# Editing a nanobody against an HrpB1 family protein

The target is a bacterial HrpB1 family type III secretion system apparatus protein.

Target sequence: MNLTTCSNRLVSALVELLTWAARKGHLDEADRLLAALHVMRPNFVELNAYDAWLLIRRNRMADAAQLLRQLEGRELQPPFGPYVTALLAVCMSSLGDTSWRIYANQVLTRDEDAESVGLMNLLMGKREKSDANETSDASAKADAAELLRQAMSFSYMRA

Starting nanobody, numbered sequentially: QVQLQESGGGTVQPGGSLKLSCSAAPESDFVLNFMGWFRQAPGQEREFVAGIFGFFGLTYYADSVKGRFTISRDNAMNAVYLQMNSVKAEDTAVYYCAARRFSITRRPRPQEYYWGQGTQVTVSS

Computed backbone of the complex, before any changes:
Amino acid sequence: MNLTTCSNRLVSALVELLTWAARKGHLDEADRLLAALHVMRPNFVELNAYDAWLLIRRNRMADAAQLLRQLEGRELQPPFGPYVTALLAVCMSSLGDTSWRIYANQVLTRDEDAESVGLMNLLMGKREKSDANETSDASAKADAAELLRQAMSFSYMRA
Amino acid sequence: QVQLQESGGGTVQPGGSLKLSCSAAPESDFVLNFMGWFRQAPGQEREFVAGIFGFFGLTYYADSVKGRFTISRDNAMNAVYLQMNSVKAEDTAVYYCAARRFSITRRPRPQEYYWGQGTQVTVSS
């Protein structure tokens, strides 16, 4: 059976399930779904953003950043451009690389995707509290993985 | 061709509660990356109320409804709900369900909101 001929309805459902699994921390299940999706849709380059997301969830920030930089060079359908930049900012912040502010400001200034903007506002707020508190950089690394998991319910006004 | 079906609108007294529902018909080529609610009062521009985003799972609320309204999603039914509590006269509006999608077939489409037909919410004594 040729898996590339699986219906678009099935592929769409598997992407939704992958997203849910990643949010809930079912990372082994998410890895398996993602591996199958890569086989089913080898030209769906945006799936690599999910690979980076799972690496972040496993606290593999340097590996995630390497993958995300390769994706930056690709033509991505909206809204994956801002997603990739936002995930890069998370990785750089966790690694203690001050360039995260450049990526975060790029997402905020372009304002192309509300979810990516919201994540950058959370990251900016988390870093501000960490700088003002006695919290260490080790705490910031742990919080990067938690930040993506915590991106479930957070309220703010959109301009 | 996203089709959104709203329900749950009606008349409610100030301080009361109301629950709006919206469901999206299944579509084979797309994945939802946003579902939410906007509202429009007479003579006003359409304004954002609340939304759930599909990638990171963030929820957002307009300041005017924060703490009073709660948005939730039922992934099994591809539906979104707006629980409206402690309603005020200024909440009177037509409430529109909105969605955005991305393609799984690499056929790029412009990012745009897909809208329901709207459901009237009236807050009156």

Nothing here is measured: all structures and effects on binding come from computation.

## CDR2 and the target's helices

The first mutant combines S28N, F53L, F56L and I104E, and is predicted to weaken binding greatly. It has no reliable pose, so only the old contacts offer clues. Binder S28 meets target R9 and S12, while F53 and F56 both lie against target E115. Binder I104 sits among target N8, V11, S12 and F44, where a charged glutamate is plausibly a poor fit, although no single edit can be blamed.

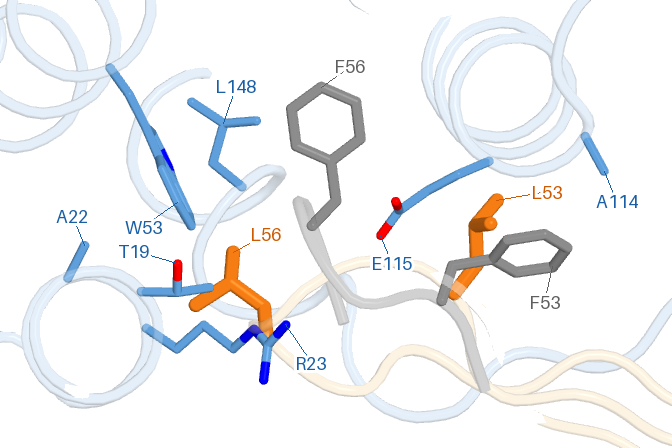
Binder edits F56L and F53L, laid onto the parent pose near target R23, W53, A114 and E115, with old side chains gray, new ones orange and target residues blue. Only one of the repeated predictions is pictured each time, with dashes for its possible hydrogen bonds; a bond that most other predictions lack is treated as absent in the text.

F56Y with T59I also brings a large predicted loss of binding, and the model cannot place the mutant with confidence. In the parent sequence, binder F56 nestles against target Y83, L87 and L119, whereas T59 only grazes target F154 and S155. Tyrosine may bring a hydroxyl into greasy surroundings that offer it no partner, but the pair does not isolate that effect.

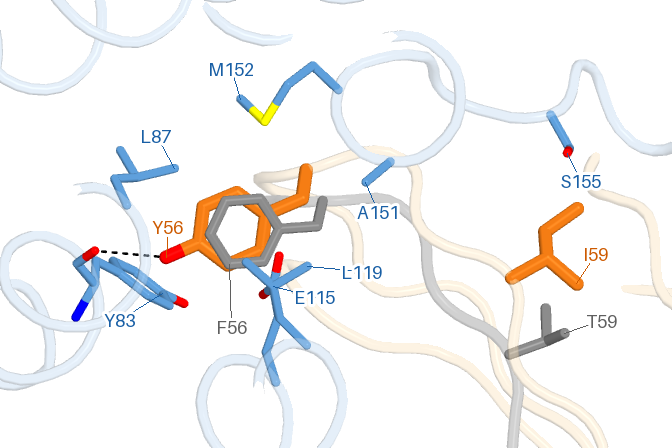
Binder edits F56Y and T59I beside target Y83, L87, E115, L119 and S155.

Pairing F55I with S103H is predicted to weaken binding sharply, leaving the pose uncertain. Binder F55 normally lies in a largely aromatic pocket of target Y50, W53, F80, Y83 and L87, which a branched isoleucine probably fills less well than a flat ring. In CDR3, S103 hydrogen bonds to target Q77 through its backbone, and a bulkier histidine could disturb that approach.

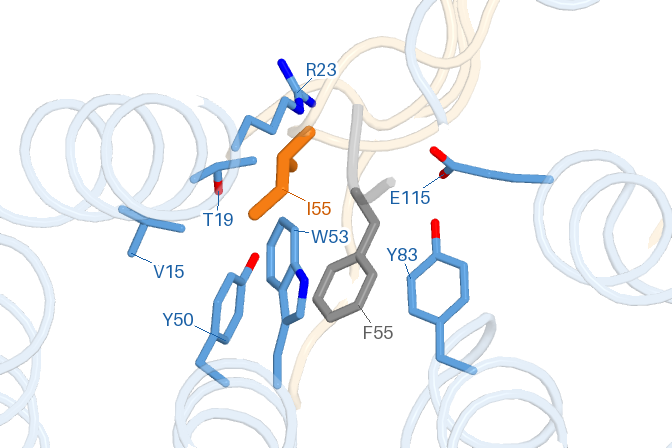
Binder edit F55I, laid onto the parent pose near target Y50, W53, Y83 and E115.

With F56L alone, predicted binding is much weaker, and no dependable pose emerges. Leucine is hydrophobic but smaller than the phenylalanine that reaches target Y83, L87 and L119. The inference is that, with the neighbours it has in this parent sequence, position 56 relies on the ring to seat the loop.

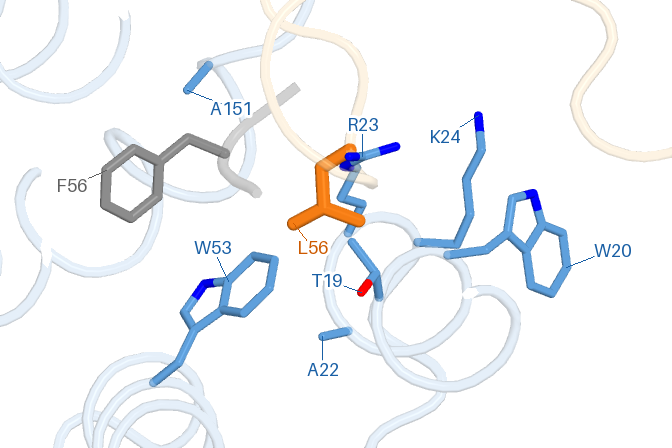
Binder edit F56L, laid onto the parent pose near target T19, R23, W53 and A151.

## CDR3 and the target loop from E75 to P79

The CDR3 edit P108L is predicted to strengthen binding, and this mutant becomes the parent sequence. The proline has no steady contact with the target, but leucine reaches target E75. Added contact surface or a less constrained backbone could account for the gain. Elsewhere, binder F56 exchanges its contact with target Y83 for one with W53.

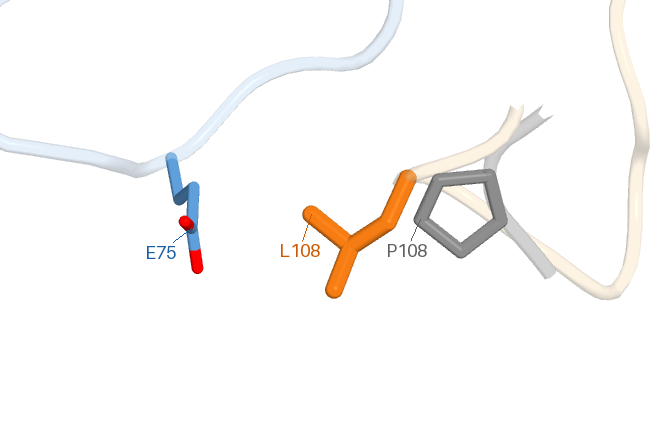
Binder edit P108L beside target E75.

Adding N33H and Q111N strengthens predicted binding further, so both edits are carried forward. In CDR1, N33 only brushes target P79, whereas the histidine ring rests against it, a pairing that suits proline's flat face. The shorter N111 still touches target P78 but gives up glutamine's hydrogen bond to that residue's backbone and its contact with P79. Binder D29 also loses a hydrogen bond to target N8, while S28 and R106 gain packing against target N8 and E46, respectively. Neither edit can be credited alone.

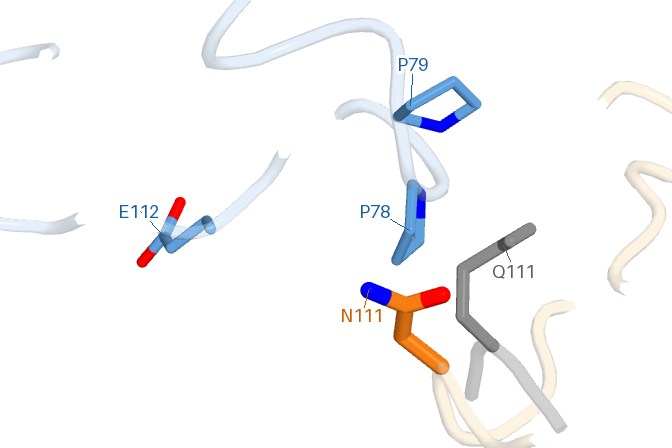
Binder edit Q111N beside target P78, P79 and E112.

## The surface around target E115 and the flanking loops

Together, G54S, F56L, L58S and T59I are predicted to strengthen binding, and all four enter the parent sequence. Binder S54 retains the backbone hydrogen bond to target R23. L56 keeps its backbone bond to target E115 and its packing with E115 and M152, but no longer reaches W53, L87, L119 or L148. S58 adds a side-chain hydrogen bond to E115, and I59 pairs backbone to backbone with target Y156, although binder Y60 loses its hold on E115.

F56L, so costly alone, is thus accommodated in this setting. The new polar contacts may compensate for the missing ring, showing how an edit's effect can depend on its neighbours.

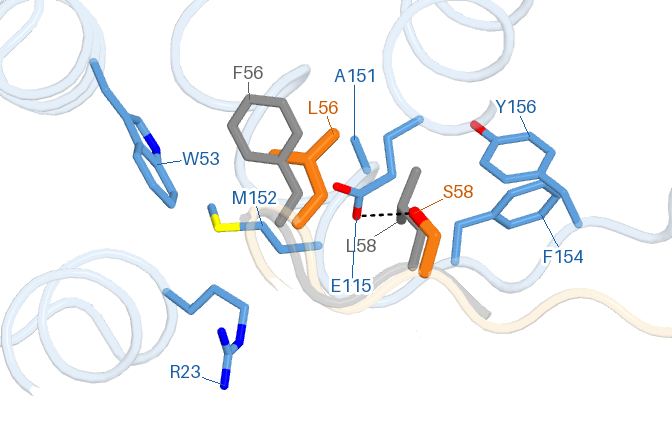
Binder edits F56L and L58S near target W53, E115, A151, M152 and Y156.

The mutant carrying F55L and F102L is predicted to bind far more weakly, with no trustworthy pose. In the parent sequence, binder F55 contacts target Y50, P79, F80 and Y83, and F102 contacts target V15, F44, Q77 and F80. Both rings therefore lean on F80, and two leucines probably cover this aromatic surface too sparsely.

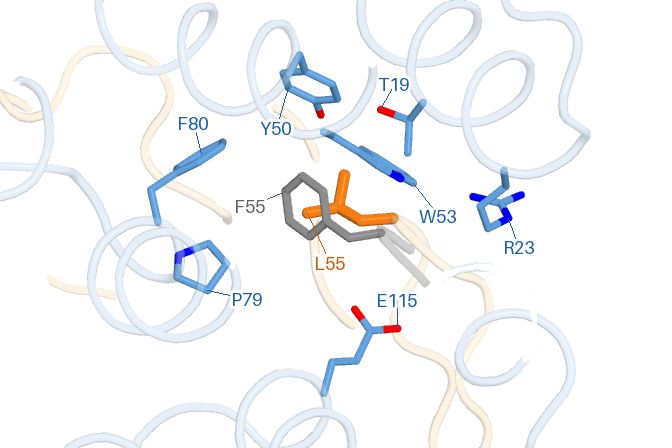
Binder edit F55L, laid onto the parent pose near target Y50, W53, P79 and F80.

L32I and R101V together are predicted to strengthen binding and join the parent sequence. Their own contacts do not explain why: position 32 makes no steady contact with either side chain, and position 101 only skims target P78. Binder D29 gains contact with target N8, and I59 with target S155, so the two β-branched residues may act indirectly by shaping the loops.

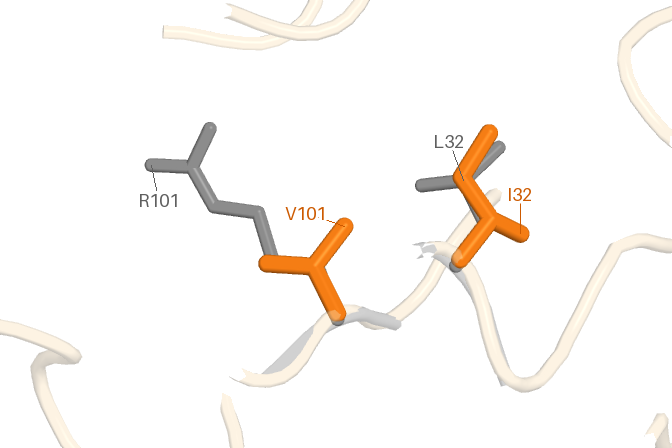
Binder edits R101V and L32I, with no target residue close enough to be drawn.

I59L leaves predicted binding essentially unchanged, and the parent sequence stands. Leucine lies against target S155 as isoleucine does, but the backbone hydrogen bond, which in the current parent goes to target M157, disappears. That particular bond seems to contribute little.

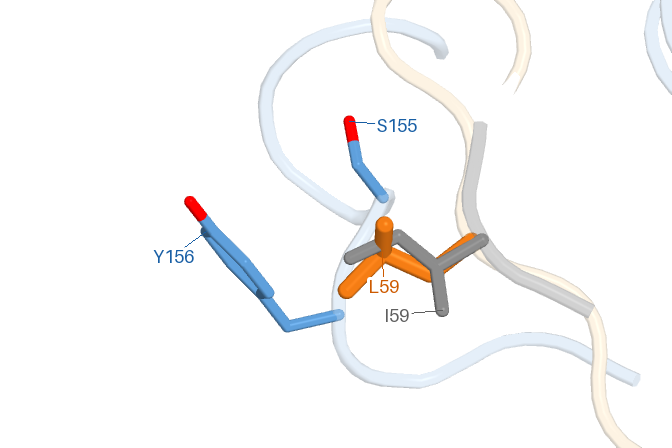
Binder edit I59L beside target S155 and Y156.

Combining L56F with S58V makes no appreciable difference to predicted binding, so neither is kept. The restored ring adds contacts with target W53, L119, L148 and A151. Valine keeps the backbone bond to target E115 but lacks serine's hydroxyl and its hydrogen bond. The gain in packing may offset the polar loss, or both may matter little here.

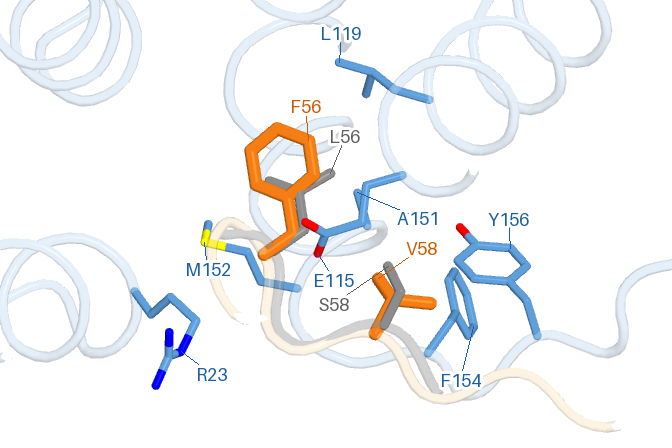
Binder edits L56F and S58V near target E115, L119, A151 and M152.

Predicted binding also holds level with F30L and Y60Q, which are not adopted. Position 30 hardly reaches target S12 with either side chain. Binder Y60, by now hydrogen bonded to the backbone of target A114 and E115 and resting against A114, M157 and R158, gives way to a glutamine with only glancing contacts. Binder F55 also loses target F80. Evidently these contacts can be spared while the rest of the interface holds.

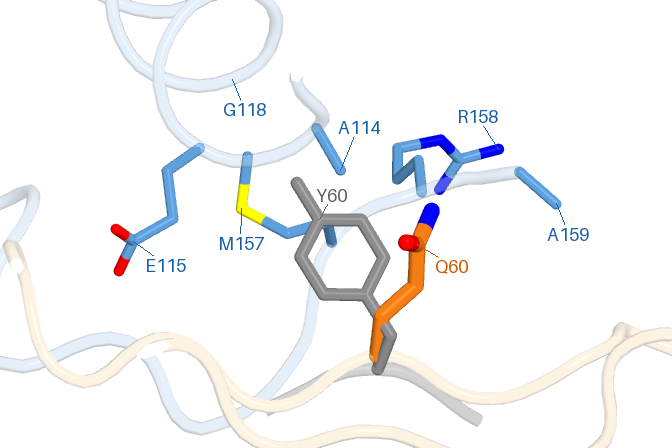
Binder edit Y60Q near target A114, E115, M157 and R158.

## Contacts across the three CDRs

A mutant with D29L, H33N, F55I and I104L is predicted to weaken binding severely. Binder positions 29 and 33 still touch target N8 and P79, respectively, and L104 keeps isoleucine's partners while adding target S12. I55 shifts, losing target Y50 and P79 and picking up W53, and binder R106 leaves target F44. The missing ring at 55 is a reasonable suspect, given the earlier mutants, though the other edits may contribute.

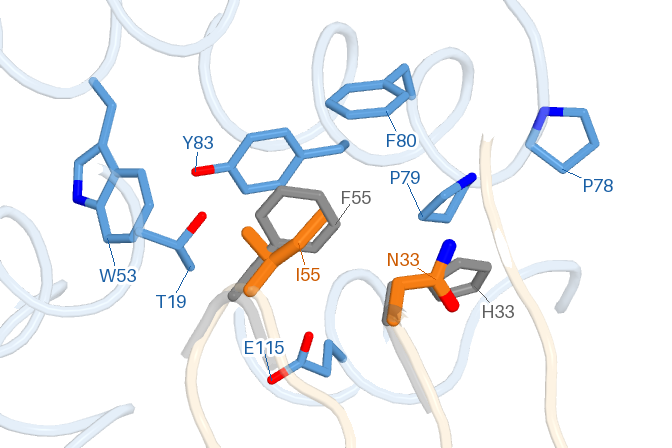
Binder edits F55I and H33N near target W53, P79, F80 and Y83.

The combination of V31P, G57Y, I59Q and P110A likewise produces a steep fall in predicted binding. Binder P31 loses valine's contact with target V15, Q59 loses the backbone bond to target M157, and A110 gives up a marginal contact with target P78. Y57 gains target R23 and Y156, but replacing a flexible glycine may distort CDR2. Consistent with a shifted fit, binder F55 trades target F80 for A49 and L87, L56 trades M152 for W53, and F102 loses V15.

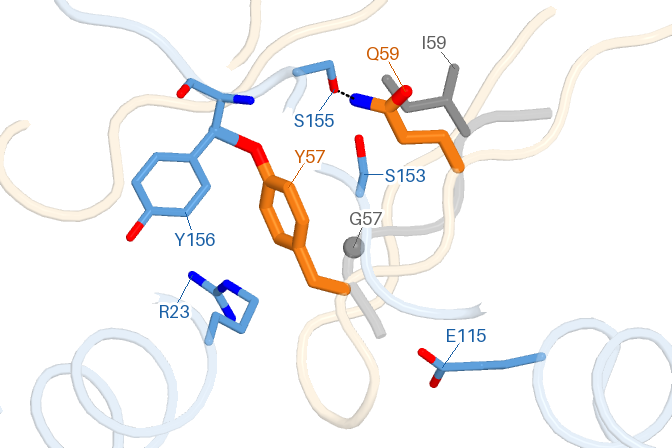
Binder edits G57Y and I59Q near target R23, E115, S155 and Y156.

S58G, Y60N, F102I and R106L together are predicted to weaken binding greatly. In CDR2, G58 loses the hydrogen bonds to target E115, and N60 makes no steady contact. In CDR3, I102 retains only target F80, losing V15, F44 and Q77. Uncharged L106 forfeits arginine's salt bridge to target E46, its hydrogen bond to the E75 backbone and its packing on F44. With both loops loosened, the cost cannot be assigned to one edit.

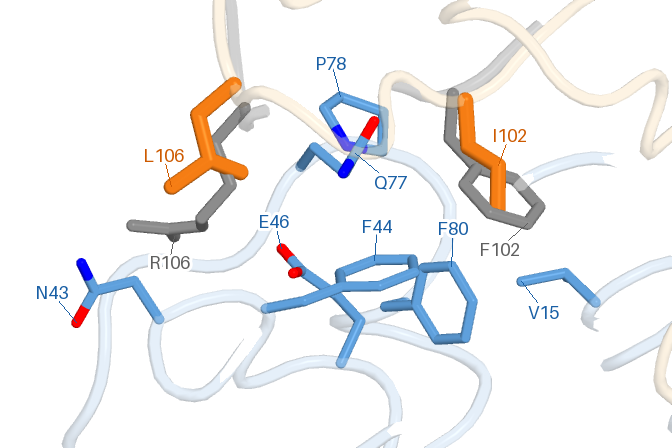
Binder edits F102I and R106L near target V15, F44, E46, Q77 and F80.

The single edit F53R is predicted to weaken binding, and the parent sequence is retained. Arginine keeps the contacts with target A114 and E115 and adds a salt bridge to D113. Binder R107 also gains target E75, but F55, I59 and R106 lose target F80, S155 and F44, respectively. The ring may help position the loops, a role for which a new charge pair does not appear to compensate.

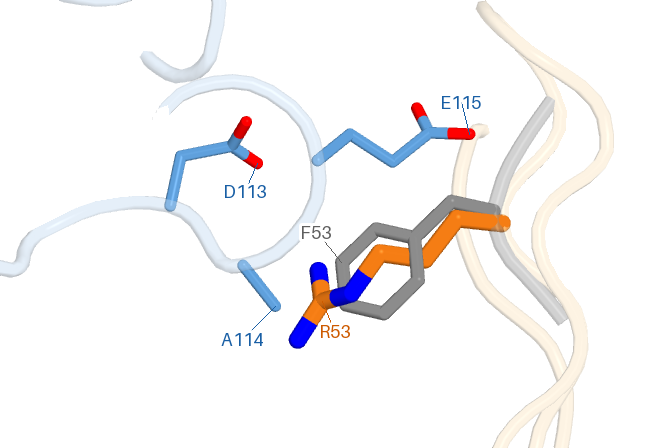
Binder edit F53R beside target D113, A114 and E115.

## What the target wants from a binder

The best design carries L32I, N33H, G54S, F56L, L58S, T59I, R101V, P108L and Q111N. It has a confidently modelled interface and is predicted to bind far more strongly than the starting nanobody.

Final sequence: QVQLQESGGGTVQPGGSLKLSCSAAPESDFVIHFMGWFRQAPGQEREFVAGIFSFLGSIYYADSVKGRFTISRDNAMNAVYLQMNSVKAEDTAVYYCAARVFSITRRLRPNEYYWGQGTQVTVSS

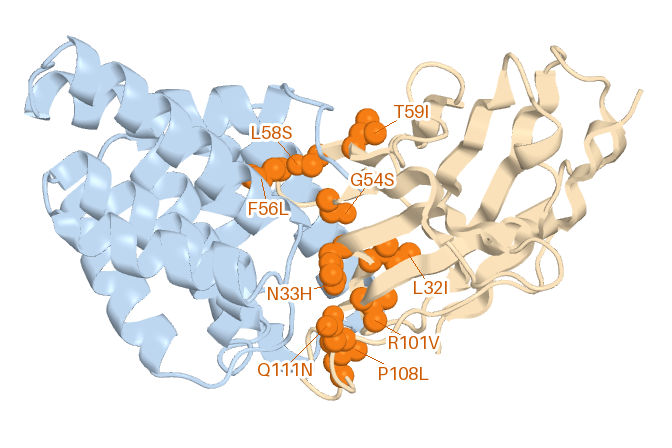
The whole final complex, with the target pale blue, the binder pale orange and side chains that differ from the start as orange spheres.

The predictions favor phenylalanine at binder positions 55 and 102, covering the aromatic surface around target F80. Every mutant replacing either ring has much weaker predicted binding, although each includes other edits. Phenylalanine is also preferred to arginine at 53, beside target A114 and E115.

In CDR2, the favored arrangement presents the backbone of residues 56 to 58 to target E115, with glycine at 57. Position 56 suits phenylalanine, or leucine when accompanied by S54, S58 and I59. Position 59 accepts isoleucine or leucine, and positions 30 and 60 appear tolerant.

Elsewhere, the best design places binder V31 against target V15, H33 against P79 and hydrophobic I104 against V11 and F44, while R106 supplies a positive charge for E46. Leucine is favored over proline at 108, as is the pair I32 and V101. The predictions argue against shrinking the central rings, crowding the CDR2 turn, putting charge at 104, or adding a salt bridge at the expense of existing packing.